Nanobody design against a Parasutterella phage tail protein

The target is a phage tail protein from Parasutterella, possibly a single domain of it. Its site combines helices, strands and loops, including the chain's C-terminal stretch.

Target sequence: MASVLGCYGPMPFYCSENAIFNYKDLKSSKQIRWAEHSVYQGKTIKEFLGYSPLEVSFSLRFDASRGIAPLIGIPLLEKLLDQHIALPLIVGGVYMGMMAMDKFDVQHKFFGKGGACIVAEVSVSFSEVGNGLFDGLI

Starting nanobody: EVQLVESGGGLVQTGDSLRLSCAASGSNVAYSDMAWFRQAPGKQRELVARVKYDGDAKYADFAKVRFTISRDTAKQTVYLQMSSLRPEDTAVYYCAVDRRRSIYWGQGTQVTVSS

Predicted complex (target, then binder):
Amino acid sequence: MASVLGCYGPMPFYCSENAIFNYKDLKSSKQIRWAEHSVYQGKTIKEFLGYSPLEVSFSLRFDASRGIAPLIGIPLLEKLLDQHIALPLIVGGVYMGMMAMDKFDVQHKFFGKGGACIVAEVSVSFSEVGNGLFDGLI
Amino acid sequence: EVQLVESGGGLVQTGDSLRLSCAASGSNVAYSDMAWFRQAPGKQRELVARVKYDGDAKYADFAKVRFTISRDTAKQTVYLQMSSLRPEDTAVYYCAVDRRRSIYWGQGTQVTVSS
């Protein structure tokens, strides 16, 4: 019986008796934005401007024998990246927000006969997208 | 690419109701915010209402009472229900989708409200 562990838009993360496509090494990062001001004969003063967009990253394992093969999964990530779109990200049942994929990095781990990659680890990075373009008009 | 096709416009009388439809197509368009705008002759195009992918709706002040925006994600269609129509609602109504870096527009549908 399959368990859905999360998703990025239409791409699910799951685990079953016969297939595993799960995330690991989940990191999230929140950062304050400062404006720096020069002060005559004094130390630079920082002004709080708010927070930078939330950043989220994690690793995925593509495995031809269990879950999604690299030959299928990597083009899917590339397609999602190239859309330049924000999609809802849910990880471990937690809604992380509307997130744009910023990049992915592929480590090709194992190759089968004929040279095809059969196992890859992929690091994916996301940034929170702020309000949509229409919200600025109301 | 995204394609938007509006329908449901026409000539109506003051006080009538009208429902506009916009069929959307495009990769992952169900996750994009969608909106209705209108442009009356000689005026700038103005936002009427927008609806987020999750159904959250926001309205311009003139539309809050008389207009309702909604979406059907299964059909990839957004609606504008207009009631108690007035001559000043006469305009070309445009459907729009927010793809983060750009707004995609439909061709527009004419709504004319006679006295």
């Amino acid at each position: 019986m399959a368990s859905v562990l999360g998703c990025y838009g239409p791409m699910p993360f799951y685990c079953s008796e016969n297939a595993i496509f799960n995330y690991k090494d989940l990191k999230s990062s929140k950062q304050i934005r400062w404006a720096e001001h020069s002060v005559y004969q004094g130390k630079t003063i920082k002004e709080f401007l708010g927070y930078s967009p939330l950043e989220v990253s994690f690793s995925l394992r593509f495995d031809a024998s269990r879950g999604i093969a690299p030959l299928i999964g990597i083009p899917l990530l590339e397609k999602l990246l190239d859309q330049h779109i924000a999609l809802p990200l849910i990880v471990g049942g937690v809604y992380m927000g509307m997130m744009a994929m910023d990049k992915f990095d592929v480590q090709h781990k194992f190759f089968g006969k004929g040279g095809a990659c059969i196992v890859a680890e992929v690091s994916v990075s996301f940034s929170e997208v702020g309000n949509g373009l229409f919200d600025g008009l109301i | 690419e995204v394609q938007l096709v509006e329908s449901g416009g026409g000539l109506v009388q003051t006080g009538d109701s009208l429902r506009l439809s916009c069929a959307a197509s495009g990769s992952n368009v169900a996750y994009s915010d969608m909106a209705w705008f209108r442009q009356a002759p000689g005026k700038q195009r103005e936002l009427v209402a927008r609806v987020k992918y999750d159904g959250d709706a926001k309205y311009a002040d003139f539309a809050k009472v008389r207009f309702t925006i909604s979406r059907d994600t299964a059909k990839q269609t957004v609606y504008l229900q207009m009631s108690s129509l007035r001559p000043e609602d006469t305009a070309v109504y445009y459907c729009a989708v927010d793809r983060r870096r750009s707004i995609y527009w439909g061709q527009g549908t004419q709504v004319t409200v006679s006295s």

Numbering is sequential along each chain, not an antibody scheme. Residues belong to the nanobody unless marked as the target's. All structures and binding changes here are predictions, not measurements. Each mutant is compared with the parent sequence, the best design so far.

Q: Does S27A+D33E compromise predicted binding?

A: Yes, it does. In CDR1, S27 grazes target Q83 and D33 rests against target F134. The changes remove a hydroxyl and lengthen an acid, but the mutant cannot be placed reliably, leaving the cause open.

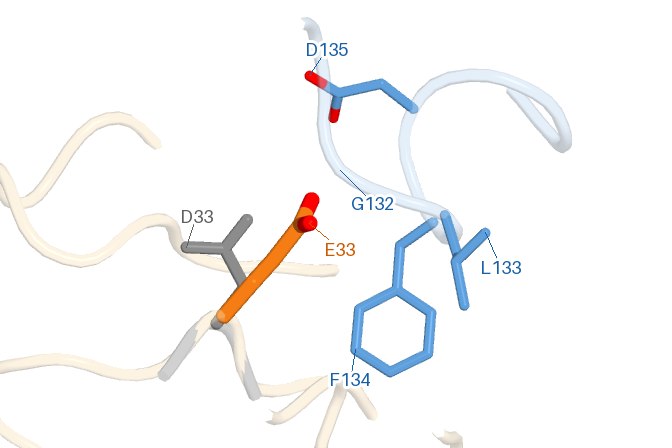
D33E overlaid on the parent pose near target F134 and D135, with the old side chain gray, the new orange and the target blue. In every panel, a dashed line is a polar contact in that particular model; the text follows the consensus of the predictions, so the two can differ.

Q: Would D98I+R100F leave predicted binding unaffected?

A: No, it would drop. In CDR3, D98 hydrogen-bonds to the backbone of target L133, and R100 lies against target V129. The new pose is uncertain, but isoleucine's side chain cannot make that bond, a plausible cost.

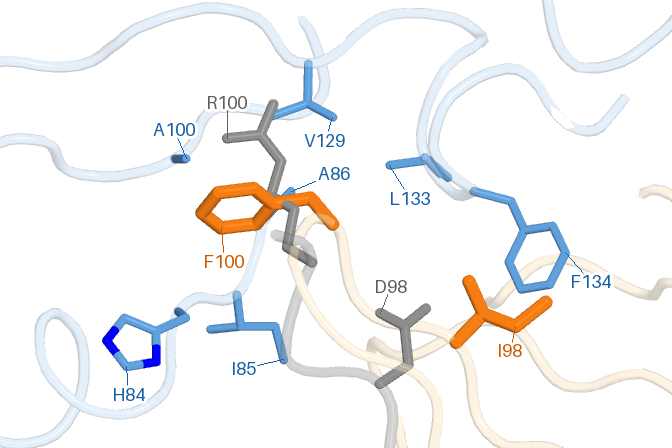
D98I+R100F near target V129, L133 and F134.

Q: Is D33N+Y59W expected to improve, impair or maintain binding?

A: It likely impairs it. The changes neutralize the acid beside target F134 and enlarge a CDR2 residue that brushes target I138. No dependable structure shows which matters.

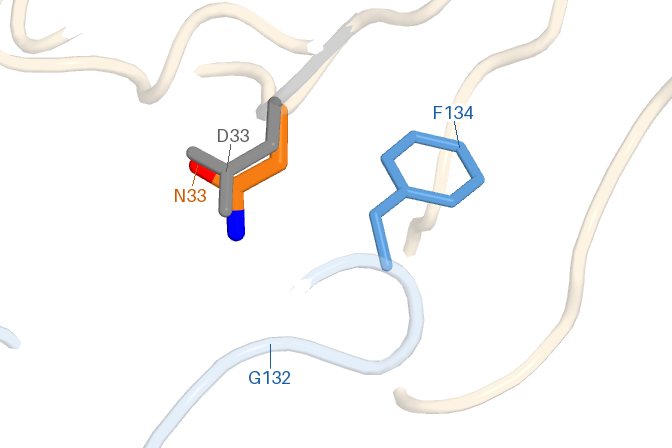
D33N overlaid on the parent pose near target G132 and F134.

Q: After R100Y+S102D, does predicted binding go down?

A: No, it goes up. R100 packs only against target V129, while Y100 also covers target H84, I85 and A100. Position 102 trades a faint touch on target L133 for one on target H84. The ring's broader packing may explain the gain, and both changes enter the parent sequence.

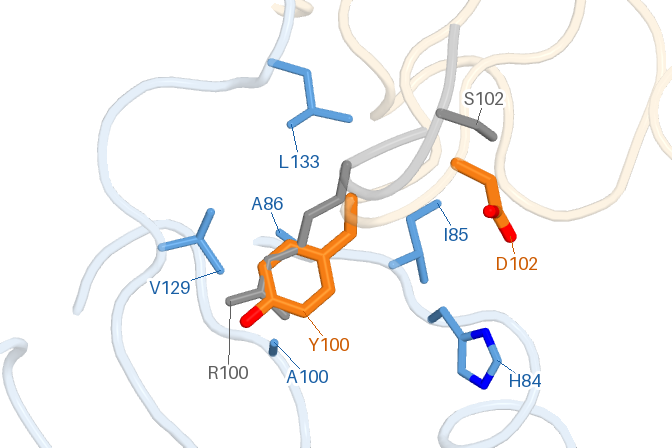
R100Y+S102D near target H84, I85, A100 and V129.

Q: Does A96R+D98N compromise predicted binding?

A: Yes, severely. Both CDR3 residues lie against target F134 in the parent. The mutant's pose is unresolved, but arginine may crowd that ring, and asparagine may weaken the bond to target L133's backbone.

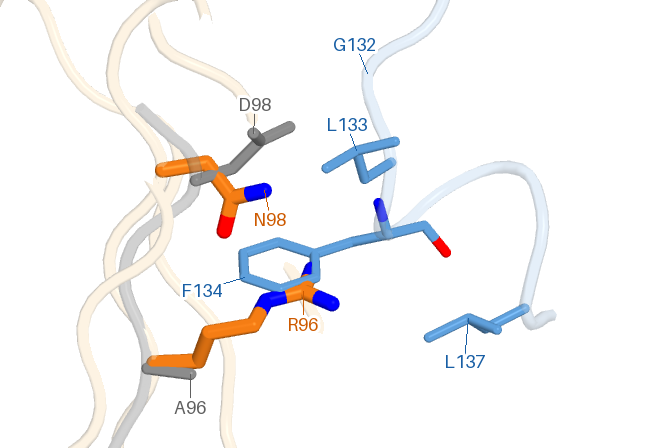
A96R+D98N overlaid on the parent pose near target L133 and F134.

Q: Would D98M+R101I leave predicted binding unaffected?

A: No, it would drop sharply. R101 only skims target H84, so losing D98's backbone bond to target L133 is the likelier cause, though no trustworthy pose confirms it.

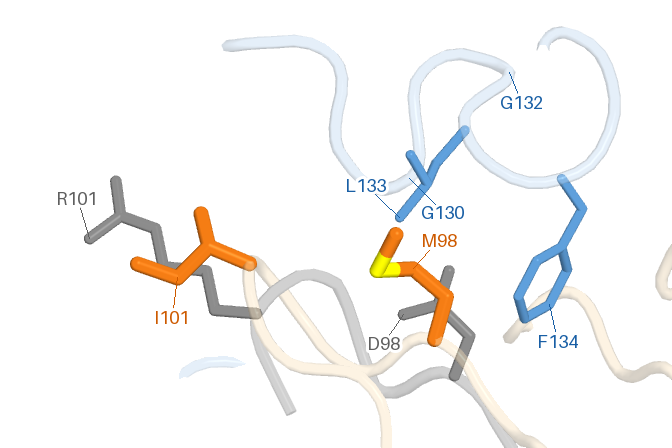
D98M+R101I near target G132, L133 and F134.

Q: Is Y31F+D33L expected to improve, impair or maintain binding?

A: It likely impairs it greatly. In CDR1, Y31 sits against target G9, L87 and P88, and D33 against target F134. Both changes remove polar groups beside nonpolar partners, so the old contacts do not explain the loss, and the new ones are uncertain.

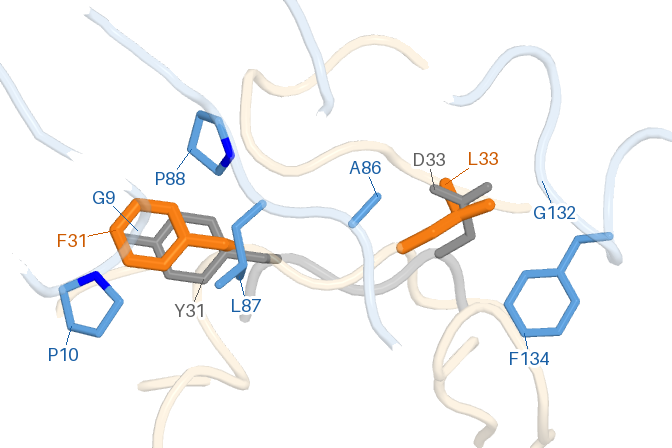
Y31F+D33L near target L87, P88 and F134.

Q: After S32T+Y59M, does predicted binding go down?

A: Yes, it does. S32 in CDR1 and Y59 in CDR2 make only glancing contact with target I85 and I138, respectively. With no reliable mutant pose, the decline is unexplained.

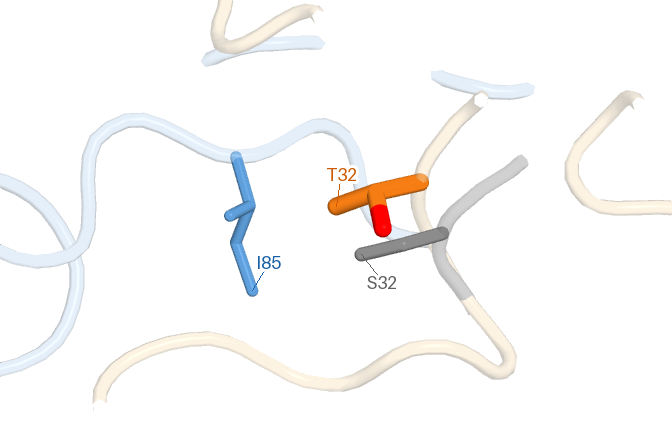
S32T beside target I85.

Q: Does Y53M+Y100W compromise predicted binding?

A: No, it roughly matches the parent sequence, which is kept. In CDR2, M53 loses tyrosine's hydrogen bond to target Y95 but still meets target M98. W100 covers the same residues as Y100, so its extra bulk seems to add little.

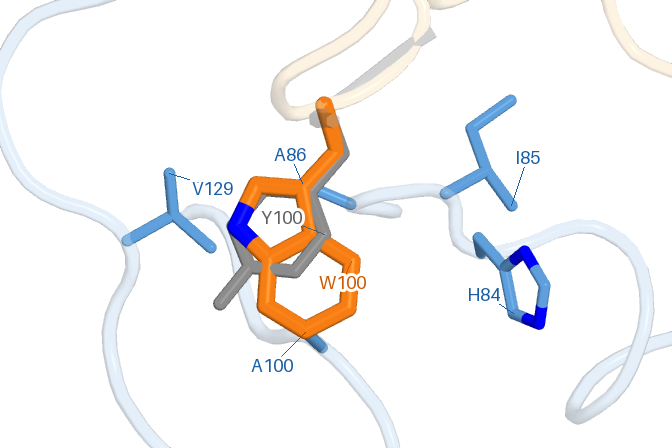
Y100W near target H84, I85, A100 and V129.

Q: Would Y100I+R101S leave predicted binding unaffected?

A: No, it would rise. I100 keeps target H84 and I85 but gives up target A100 and V129. Position 101 shifts its light touch from target H84 to target L133. The contacts do not explain the gain, though smaller side chains may help CDR3 settle. Both changes carry forward.

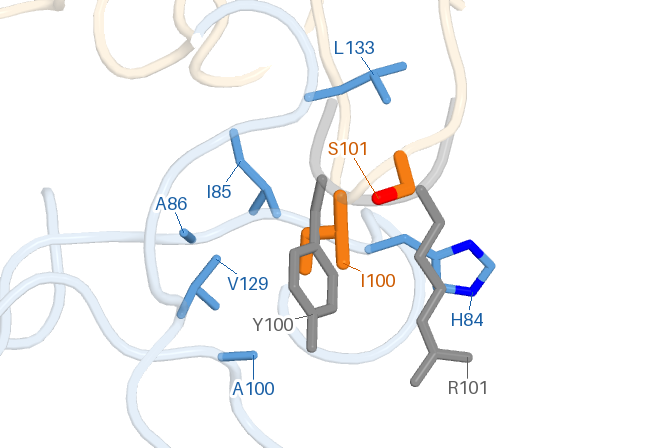
Y100I+R101S near target H84, I85 and L133.

Q: Is S27E+Y59F expected to improve, impair or maintain binding?

A: It likely impairs it greatly. S27 grazes target K79, Q83 and I85, and Y59 grazes target I138. An acid could suit that lysine, but the modelled pose is too uncertain to explain the loss.

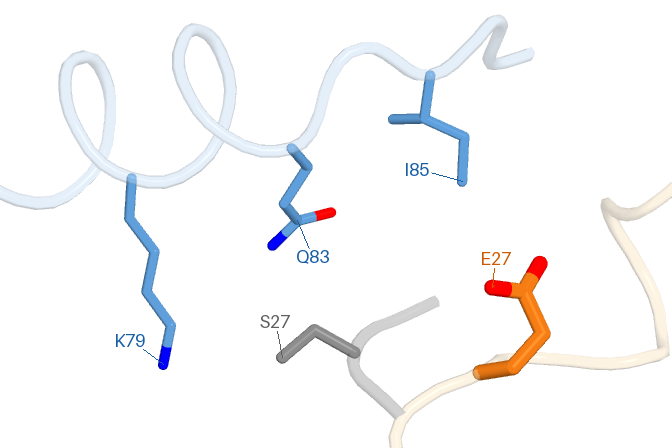
S27E overlaid on the parent pose near target K79 and Q83.

Q: After I100R+S101R, does predicted binding go down?

A: Yes, steeply. R100 leaves target H84 and I85 for target A86, V129 and G132, and bonds to target G130's backbone. R101 forms a salt bridge with target D102, while R99 loses its bond to target Q83's backbone. The new polar contacts apparently cannot repay the lost ones.

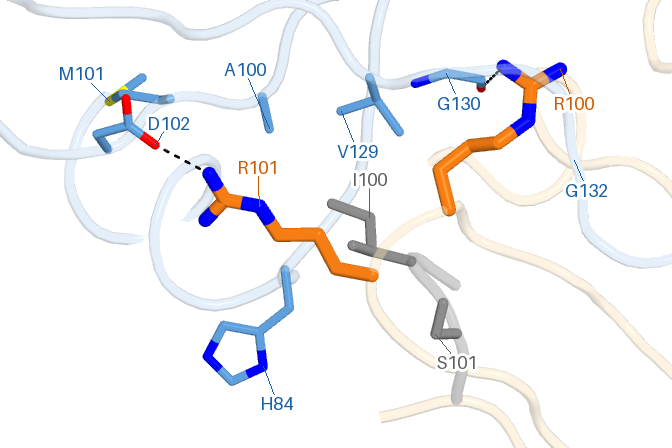
I100R+S101R near target H84, D102, V129 and G130.

Q: Does R50Y+A96L compromise predicted binding?

A: Yes, badly. R50 in CDR2 and A96 in CDR3 both touch target F134, and R50 pairs with target D135. No clear pose emerges, but tyrosine cannot keep that salt bridge, and leucine may be too bulky.

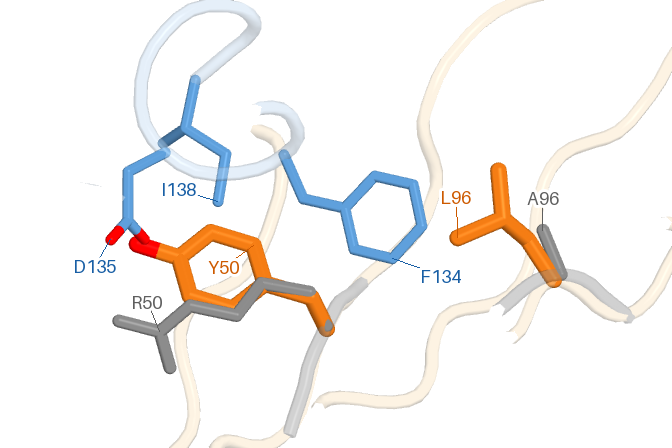
R50Y+A96L overlaid on the parent pose near target F134 and D135.

Q: Would R99L+I100Y leave predicted binding unaffected?

A: No, it would fall a long way. L99 loses arginine's bond to target Q83's backbone and most of its contact with target I85. Y100 moves from target H84 and I85 to target A86 and V129, and K52's salt bridge with target D135 disappears. Tyrosine served earlier, so its value probably depends on its neighbours.

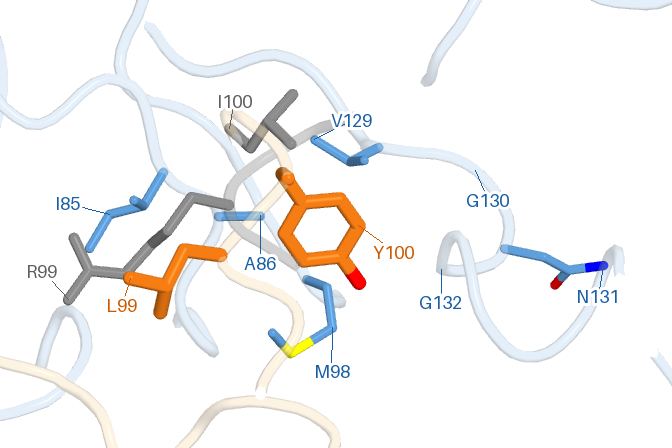
R99L+I100Y near target I85, A86 and V129.

Q: Is I100V+I103F expected to improve, impair or maintain binding?

A: It likely impairs it greatly. In CDR3, I100 rests on target H84 and I85, and I103 on target L133 and F134. The mutant's placement is doubtful, but valine may fall short and phenylalanine may crowd its partners.

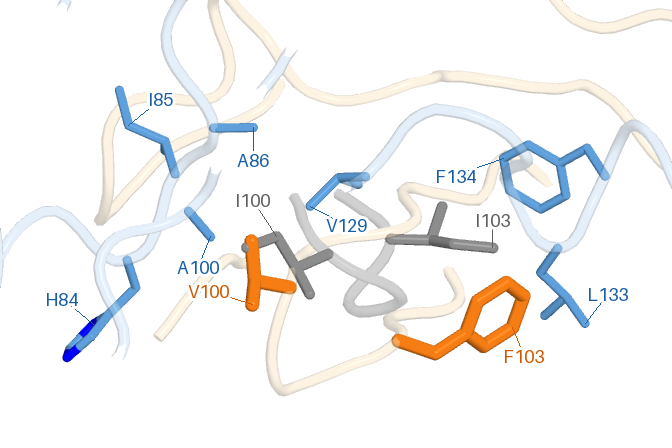
I100V+I103F near target H84, I85, L133 and F134.

Q: After S27E+S32D+D33T, does predicted binding go down?

A: No, it goes up. E27 turns a faint contact into a salt bridge with target K79, and D32 still only brushes target I85. T33 keeps target F134 while removing a negative charge near target D135. R99 loses its backbone bond to target Q83, but better charge matching plausibly outweighs that. All three carry forward, and S27E's earlier loss evidently depends on the accompanying changes.

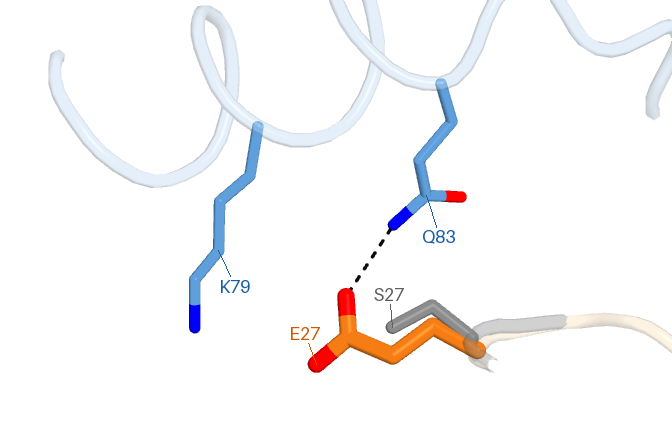
S27E near target K79 and Q83.

Q: Does N28L+D32S+I100V compromise predicted binding?

A: Yes, it does. In CDR1, L28 gains packing on target I85 and L87 but loses asparagine's hydrogen bond to target Q83. Position 32 stays marginal, and V100 no longer reaches target H84 or V129. These losses seem to outweigh the gains, including a salt bridge from K58 to target D135.

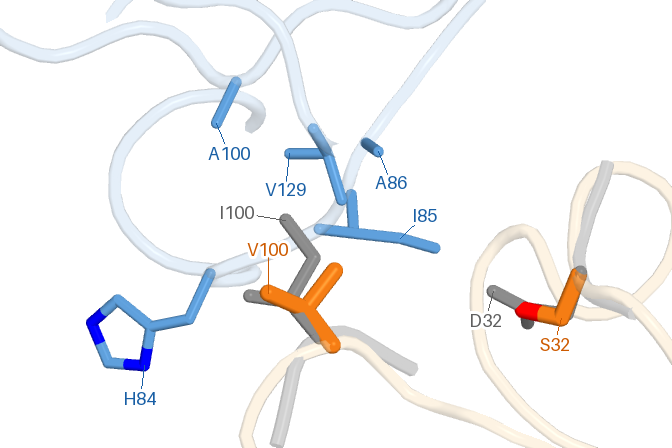
D32S+I100V near target H84, I85 and V129.

Q: Would K52R+D102T leave predicted binding unaffected?

A: No, it would rise. In CDR2, R52 keeps lysine's salt bridge with target D135 and adds a hydrogen bond to target N131, while K58 also pairs with target D135. Position 102 makes no steady contact before or after, so arginine's branched, bond-donating tip is the likelier contributor. Both changes are kept.

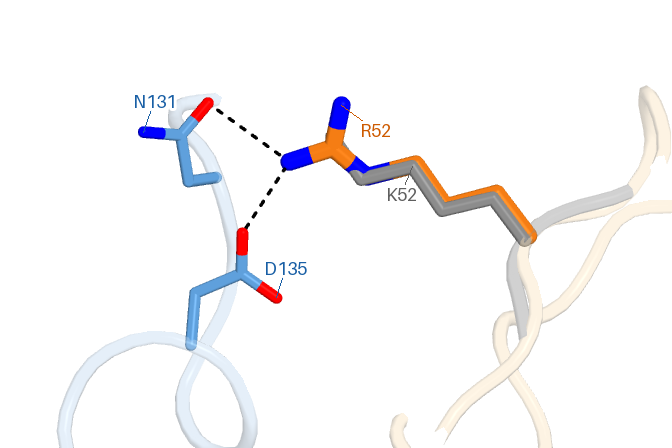
K52R near target N131 and D135.

This mutant is the best overall, carrying S27E+S32D+D33T+K52R+R100I+R101S+S102T. It is predicted to bind far better than the start, with moderate confidence in its interface.

Final nanobody: EVQLVESGGGLVQTGDSLRLSCAASGENVAYDTMAWFRQAPGKQRELVARVRYDGDAKYADFAKVRFTISRDTAKQTVYLQMSSLRPEDTAVYYCAVDRISTIYWGQGTQVTVSS

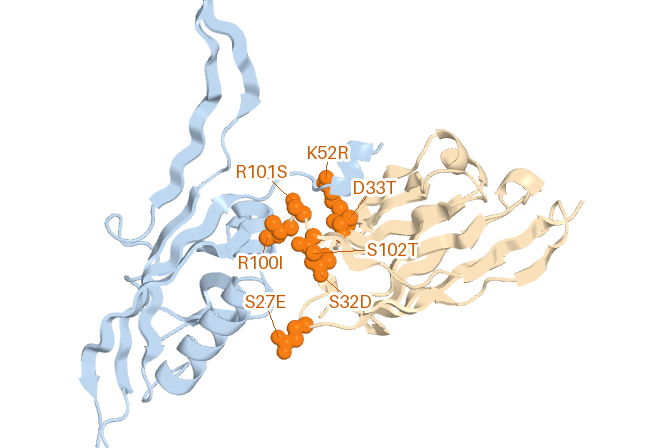
The final complex, with the target pale blue, the nanobody pale orange and changed side chains as orange spheres.

The predictions favor a snug, largely nonpolar surround for target L133, F134, L137 and I138, supplied by T33, A35, A96, I103 and framework residues F37 and L47. Beside it, target D135 suits positive side chains at 50, 52 and 58, and target L133's backbone suits aspartate at 98. Elsewhere, the models favor an acid at 27 for target K79, a hydrogen-bonding N28 for target Q83, Y31 against target P10, L87 and P88, and R99 and I100 over target H84 and I85, with a small residue at 101.

Since changes always come in groups, the cautions are inferences. The predictions argue against added bulk at 96 or 103, replacing R50, Y59, D98 or R99, shortening I100 to valine, and restoring the arginines at 100 and 101.